# Designing a minibinder against a fimbrial protein

A groove between β-strands poses a double chemical problem: its backbone edges need hydrogen-bond partners, while its nonpolar floor needs shielding from water. Here the groove belongs to a fimbrial protein, and a 64-residue binder lays a strand into it and rests a helix nearby.

Target sequence: MKANVLPAVATALALSATMTSSVYAADGVINFSGLVTDVTCTVEGAAPGTGAVVKDVNLGGVSAARLATAGSRANLTGFTIRIGAPGEGSCTNGRTAMVAFDPTSPAIDVATGRLNIDGYDDPSDTTNAKNVQVEVTSRSGTPINVYTEKSEGVVIADNQATIPLAAQLYASGPATEGKVNTRVGFMIEYAE

Starting binder: QIKDAPFDLPKDKEYTLREALKYLHDKGFITSENGKKAAKEYFKENGIKLKNSELKFIRFQSYQ

All structures and binding outcomes here are computed, and none has been measured. Each mutant is built on the best design so far and compared with it, and every change is to the binder.

## Mutant 1

Problem: Lys22, in the helix, lies against target Pro103 and Tyr147. Ile58, in the strand, sits among target Phe79, Ile81, Val184 and Phe186. Do Lys22Leu and Ile58Phe reduce the predicted hold?

Solution: Yes, the predicted hold is reduced, and no reliable bound structure emerges. A ring may crowd the space that isoleucine fills, though either change could be responsible.

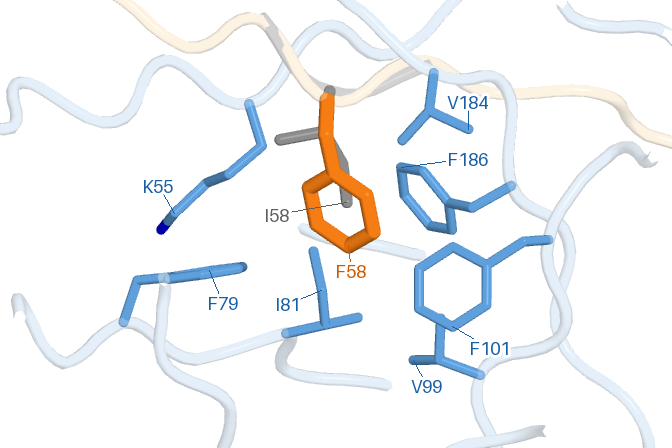
Ile58Phe near target Phe79, Ile81 and Phe186, with the old side chain gray, the new one orange and target residues blue. In every panel, a dashed line is a polar contact in that particular model; a bond that most other predictions lack is treated as absent in the text.

## Mutant 2

Problem: Loop residue Ser32 grazes target Thr104. In the strand, Lys56 touches target Val43, Val53 and Phe186, and Phe57 touches target Ala52 and Gly185. Is it correct that Ser32Asn, Lys56Phe and Phe57Leu together outperform the starting design?

Solution: Correct, they are predicted to bind better, and all three carry forward. Phe56 meets the same nonpolar trio, which plausibly suits a ring better than a charged side chain. Leu57 lies against target Val54 and Arg183, while Asn32 brushes target Thr104 and Pro106. Their separate contributions are unknown.

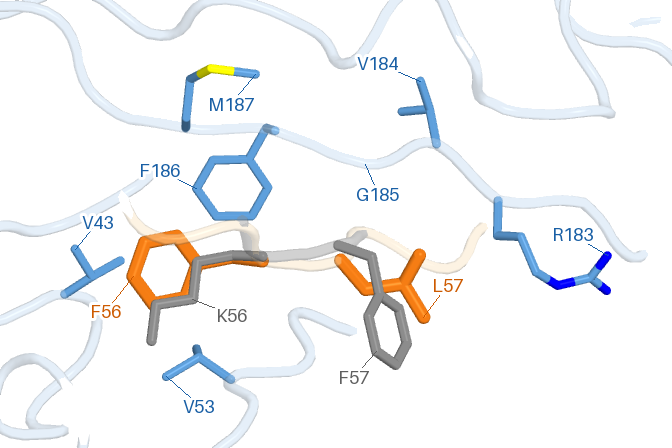
Lys56Phe and Phe57Leu beside target Val43, Val53, Arg183 and Phe186.

## Mutant 3

Problem: Thr16 grazes target Glu189. Helix residue Arg18 touches target Met187 and hydrogen-bonds to the target's Tyr147 backbone, while Ile58 fills its pocket. If we introduce Thr16Ser, Arg18Lys and Ile58Leu, should we expect improvement?

Solution: No, expect a decline. The binder shifts, Ser16 still grazes target Glu189, and Lys18 bonds to the target's Glu149 backbone instead. Leu58 loses target Ile81, suggesting that side-chain shape matters as well as greasiness.

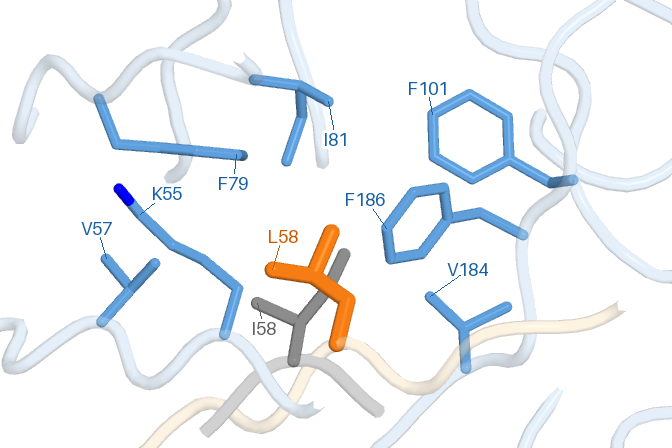
Ile58Leu among target Phe79, Ile81, Val184 and Phe186.

## Mutant 4

Problem: Asn32 lightly touches target Thr104 and Pro106. Strand residue Phe60 nestles among target Val57, Phe79, Leu115, Val134 and Val136. Would you estimate that Asn32Pro with Phe60His improves, impairs or maintains binding?

Solution: The pair greatly impairs predicted binding, leaving no dependable pose. Burying polar histidine in this oily pocket is probably costly, although proline may also distort the loop.

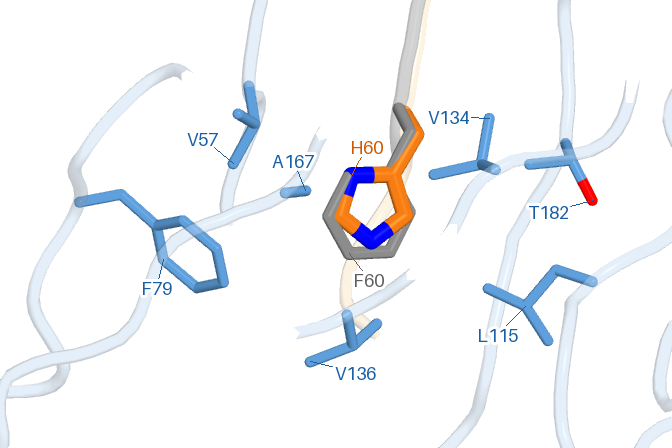
Phe60His among target Val57, Phe79, Leu115 and Val136.

## Mutant 5

Problem: Helix residue Leu21 rests on target Pro103 and Thr104, and Phe56 on target Val43, Val53 and Phe186. What is the binding outcome of Leu21Ile with Phe56Lys?

Solution: A predicted reduction. Ile21 keeps both partners, but Lys56 loses target Val43. This agrees with mutant 2 in suggesting a preference for a ring at 56, without isolating it.

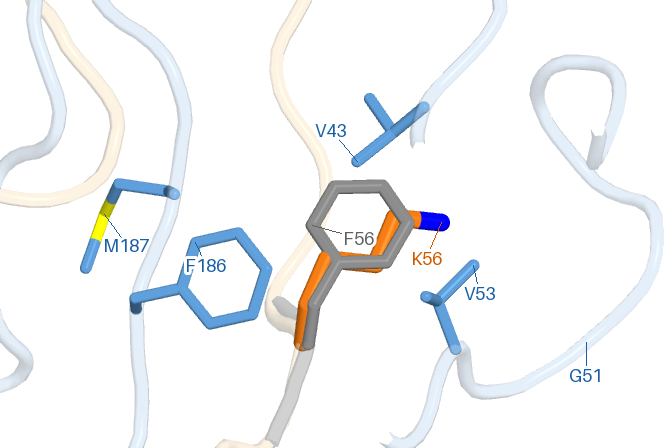
Phe56Lys beside target Val43, Val53 and Phe186.

## Mutant 6

Problem: Leu21 and Ile58 sit as before, and strand residue Tyr63 touches target Asn58. Do Leu21Ser, Ile58Met and Tyr63His loosen the modelled grip?

Solution: Yes, the modelled grip weakens. Ser21 only skims its partners, and His63 merely brushes target Gly60 and Gly61. Met58 reaches target Phe101 but leaves target Lys55. Reduced packing by the smaller residues may contribute.

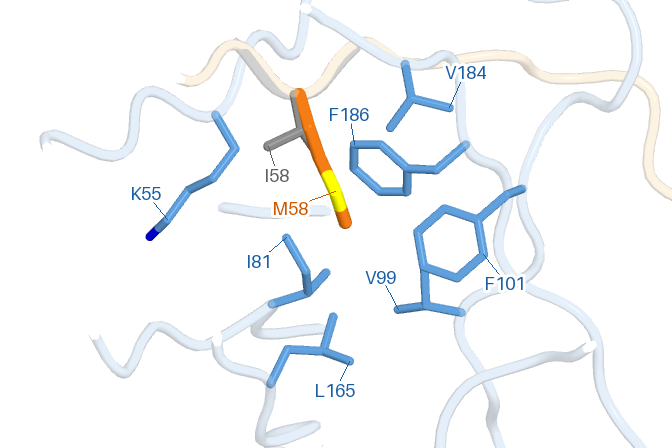
Ile58Met near target Ile81, Phe101, Val184 and Phe186.

## Mutant 7

Problem: Ile2 and Asp4, in the N-terminal loop, have no lasting contact with the target. Is it correct that Ile2Phe with Asp4Thr outperforms the best design so far?

Solution: Correct, predicted binding improves, and both changes are kept. Neither new residue settles on the target, so direct contacts do not explain the gain. The binder shifts: Leu17 meets target Phe32, Leu21 leaves its partners, and Lys36 forms a salt bridge with target Asp102. That bridge also appears in the weaker mutants 3, 5 and 6.

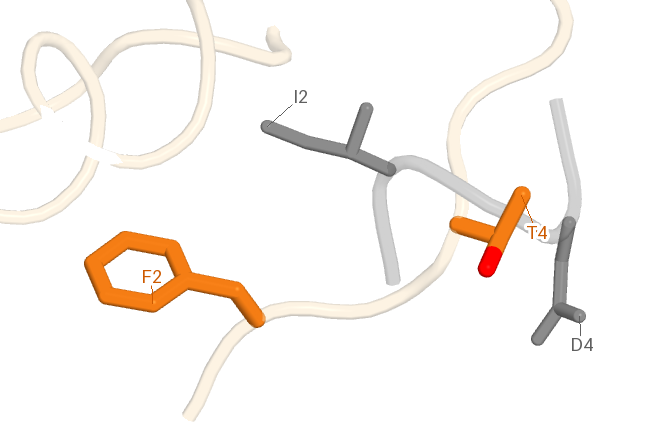
Ile2Phe and Asp4Thr, with no target residue near enough to be drawn.

## Mutant 8

Problem: Helix residue Glu19 has no steady target partner, and loop residue Asn52 hydrogen-bonds to the target's Ile188 backbone. If we introduce Glu19Ala and Asn52Asp, should we expect improvement?

Solution: Yes, improvement is expected, and both changes carry forward. Asp52 gives up the bond, but Ala19 packs against target Gly28. The pose moves, bringing Tyr15 onto target Val29, Thr16 onto target Ile30 and Leu21 back to target Pro103, while the Lys36 bridge disappears. Small, uncharged alanine may let this target loop approach.

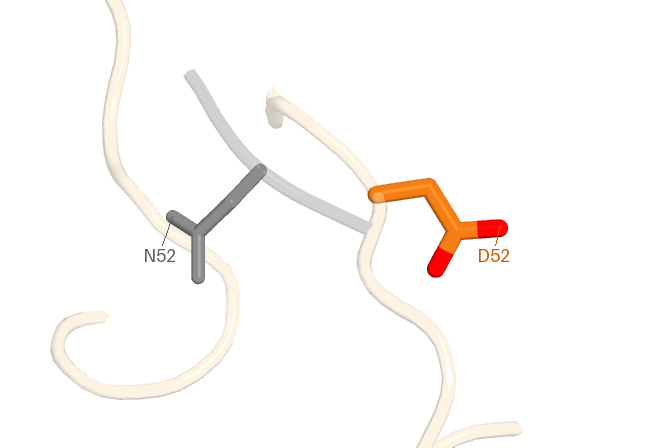
Asn52Asp, with no target residue within drawing range.

## Mutant 9

Problem: Loop residue Tyr15 touches target Val29, and Asn32 touches target Thr104 and Pro106. Arg18 lies across target Ala100, Pro103 and Met187, hydrogen-bonding to the backbone at target Phe101 and Tyr147. Do you estimate that Tyr15Met, Arg18Phe and Asn32Gln improve, impair or maintain binding?

Solution: They severely impair predicted binding. Phe18 keeps the packing but cannot make arginine's bonds. In the shifted pose, Met15 comes away from the target and Thr16 loses target Ile30 and Glu189. These losses seem to outweigh Gln32's new bonds to the backbone at target Ser105 and Ile108.

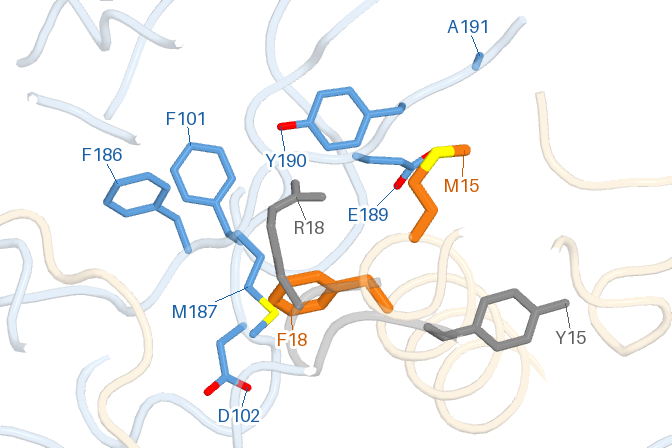
Arg18Phe and Tyr15Met near target Phe101, Met187 and Glu189.

## Mutant 10

Problem: Arg18 and Asn32 retain those partners. Loop residue Glu54 touches target Pro48 and bonds to the target's Gly49 backbone. What is the binding outcome of Arg18Gln, Asn32Lys and Glu54Tyr?

Solution: A large predicted reduction. Gln18 keeps only target Ala100 and Met187, Lys32 disengages, and Tyr54 loses the hydrogen bond. The binder also slips off target Val29 and Ile30, so the damage is probably shared.

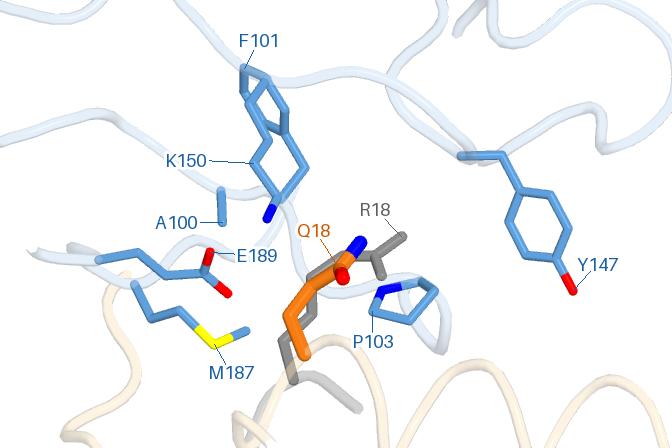
Arg18Gln near target Ala100, Pro103, Tyr147 and Met187.

## Mutant 11

Problem: Arg18 bonds to the target backbone, and strand residue Arg59 forms a salt bridge with target Asp56. Do Arg18Lys and Arg59Glu reduce the predicted hold?

Solution: Yes, the predicted hold falls sharply, with no trustworthy complex. Glu59 would put a negative charge beside target Asp56. Repulsion is a plausible cause, though Lys18 may contribute.

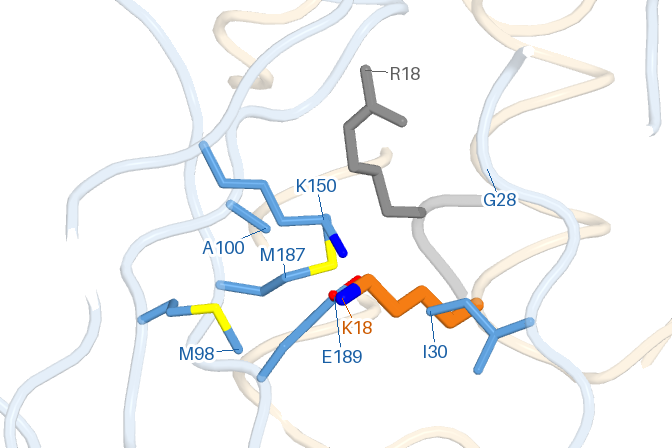
Arg18Lys, overlaid on the earlier pose, near target Ala100, Met187 and Glu189.

## Mutant 12

Problem: Arg18 both packs and hydrogen-bonds, whereas loop residue Ile48 has no steady target contact. Is it correct that Arg18Ile with Ile48Leu outperforms the best design so far?

Solution: Incorrect; predicted performance is on par, and neither change is kept. Leu48 stays clear, while Ile18 packs against target Ala100, Phe101, Asp102, Phe186 and Met187. The binder moves, trading target Val29 and Ile30 for Leu35 and Val36. New packing apparently can offset the loss of arginine's bonds.

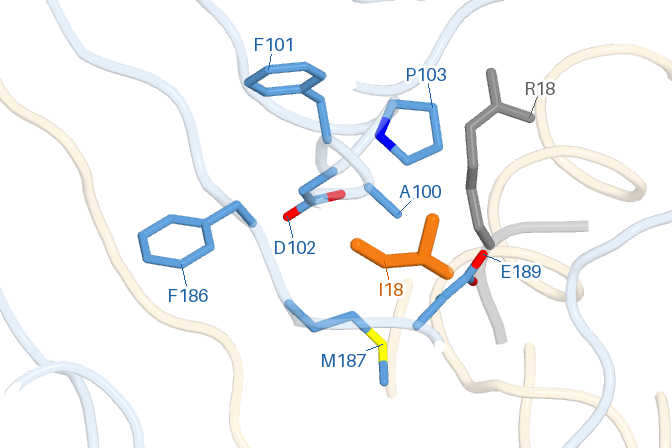
Arg18Ile beside target Ala100, Phe101, Phe186 and Met187.

## Mutant 13

Problem: Helix residue Asp26 hydrogen-bonds to target Tyr147, and Phe60 occupies its nonpolar pocket. If we introduce Asp26Lys and Phe60Asn, should we expect improvement?

Solution: No, expect a steep decline, with no credible pose. As in mutant 4, a polar replacement probably serves this pocket poorly. Losing Asp26's bond could add to the cost.

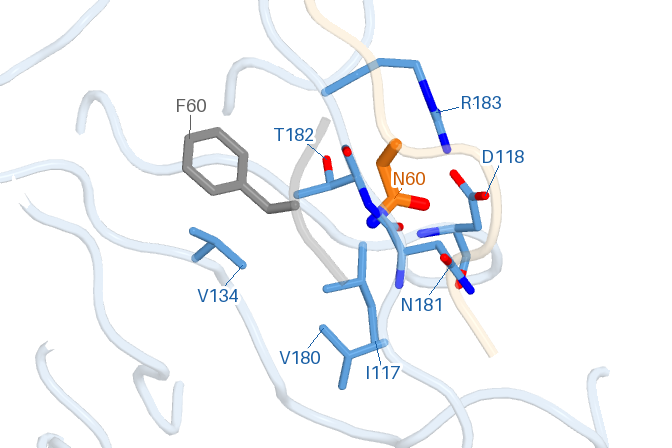
Phe60Asn, overlaid on the earlier pose, near target Val134, Val180 and Thr182.

## Mutant 14

Problem: Loop residue Leu9 has no lasting target partner, while Arg18 bonds to the backbone at target Phe101 and Tyr147. Would you estimate that Leu9Ile with Arg18Phe improves, impairs or maintains binding?

Solution: Predicted binding is badly impaired, and the binder's placement becomes uncertain. Phenylalanine may sacrifice arginine's bonds without fitting as the smaller isoleucine does, but Leu9Ile cannot be ruled out.

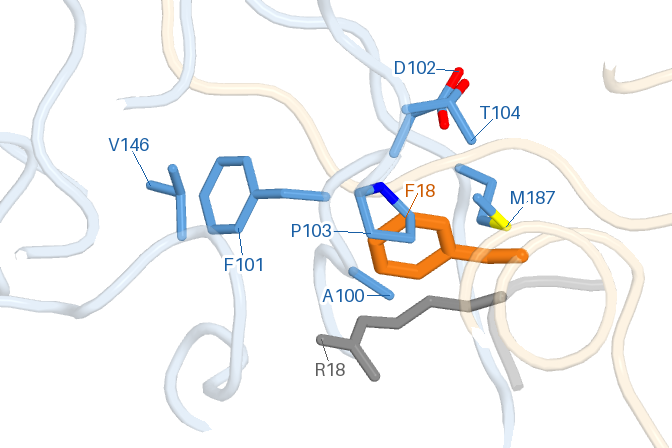
Arg18Phe, overlaid on the earlier pose, near target Ala100, Pro103 and Met187.

## Mutant 15

Problem: Loop residue Asp8 grazes target Thr20. Strand residue Gln61 touches target Asn58 and pairs its backbone with target Val57 and Leu59. What is the binding outcome of Asp8Gln with Gln61His?

Solution: A large predicted reduction. His61 preserves those contacts, while Gln8 drifts clear. The pose shifts, parting Thr16 from target Ile30 and Ser53 from target Met187. These modest losses do not readily explain so large a drop.

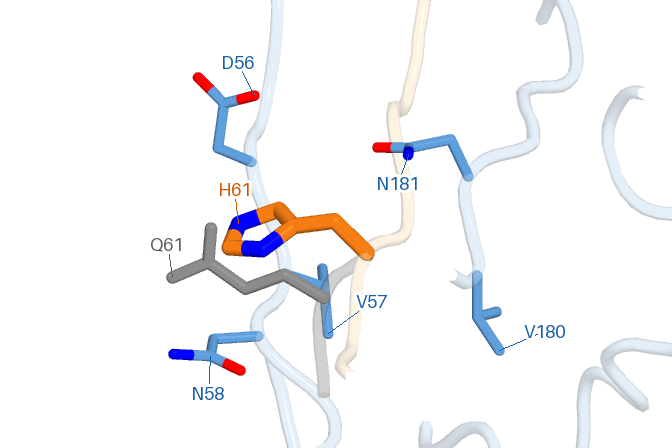
Gln61His beside target Asp56, Val57 and Asn58.

## What this target wants

The best design overall is mutant 8, which has a confidently modelled interface and is predicted to bind far better than the start. It carries Ile2Phe, Asp4Thr, Glu19Ala, Ser32Asn, Asn52Asp, Lys56Phe and Phe57Leu.

Final binder: QFKTAPFDLPKDKEYTLRAALKYLHDKGFITNENGKKAAKEYFKENGIKLKDSELFLIRFQSYQ

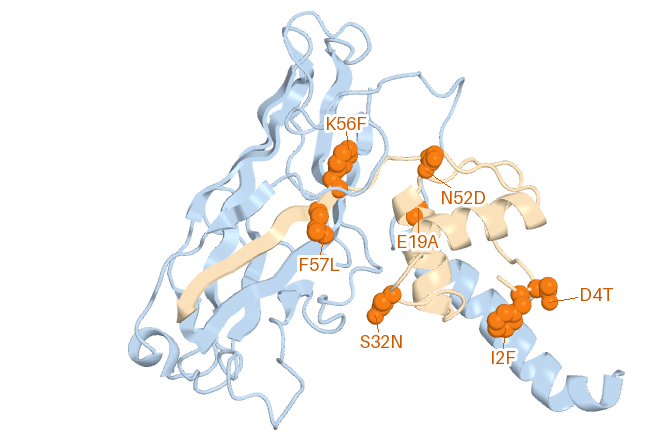
The final complex, with the target pale blue, the binder pale orange and side chains that differ from the start as orange spheres.

Because changes come in groups, each preference is an inference. The predictions favor a binder strand at positions 56 to 62 that pairs with the target backbone on both sides and points nonpolar side chains into the groove: Phe56 by target Val43 and Phe186, Ile58 by target Phe79 and Ile81, and Phe60 by target Leu115 and Val136. They also favor positive Arg59 opposite target Asp56.

In the helix, they favor Arg18 for combined packing and hydrogen bonding, with isoleucine a possible alternative in a shifted pose. Small Ala19 suits target Gly28, Leu21 covers target Pro103, and Asp26 bonds to target Tyr147.

The predictions argue against polar residues at binder position 60, reshaping Ile58, lysine at 56, a negative charge at 59, and lysine, glutamine or phenylalanine at 18.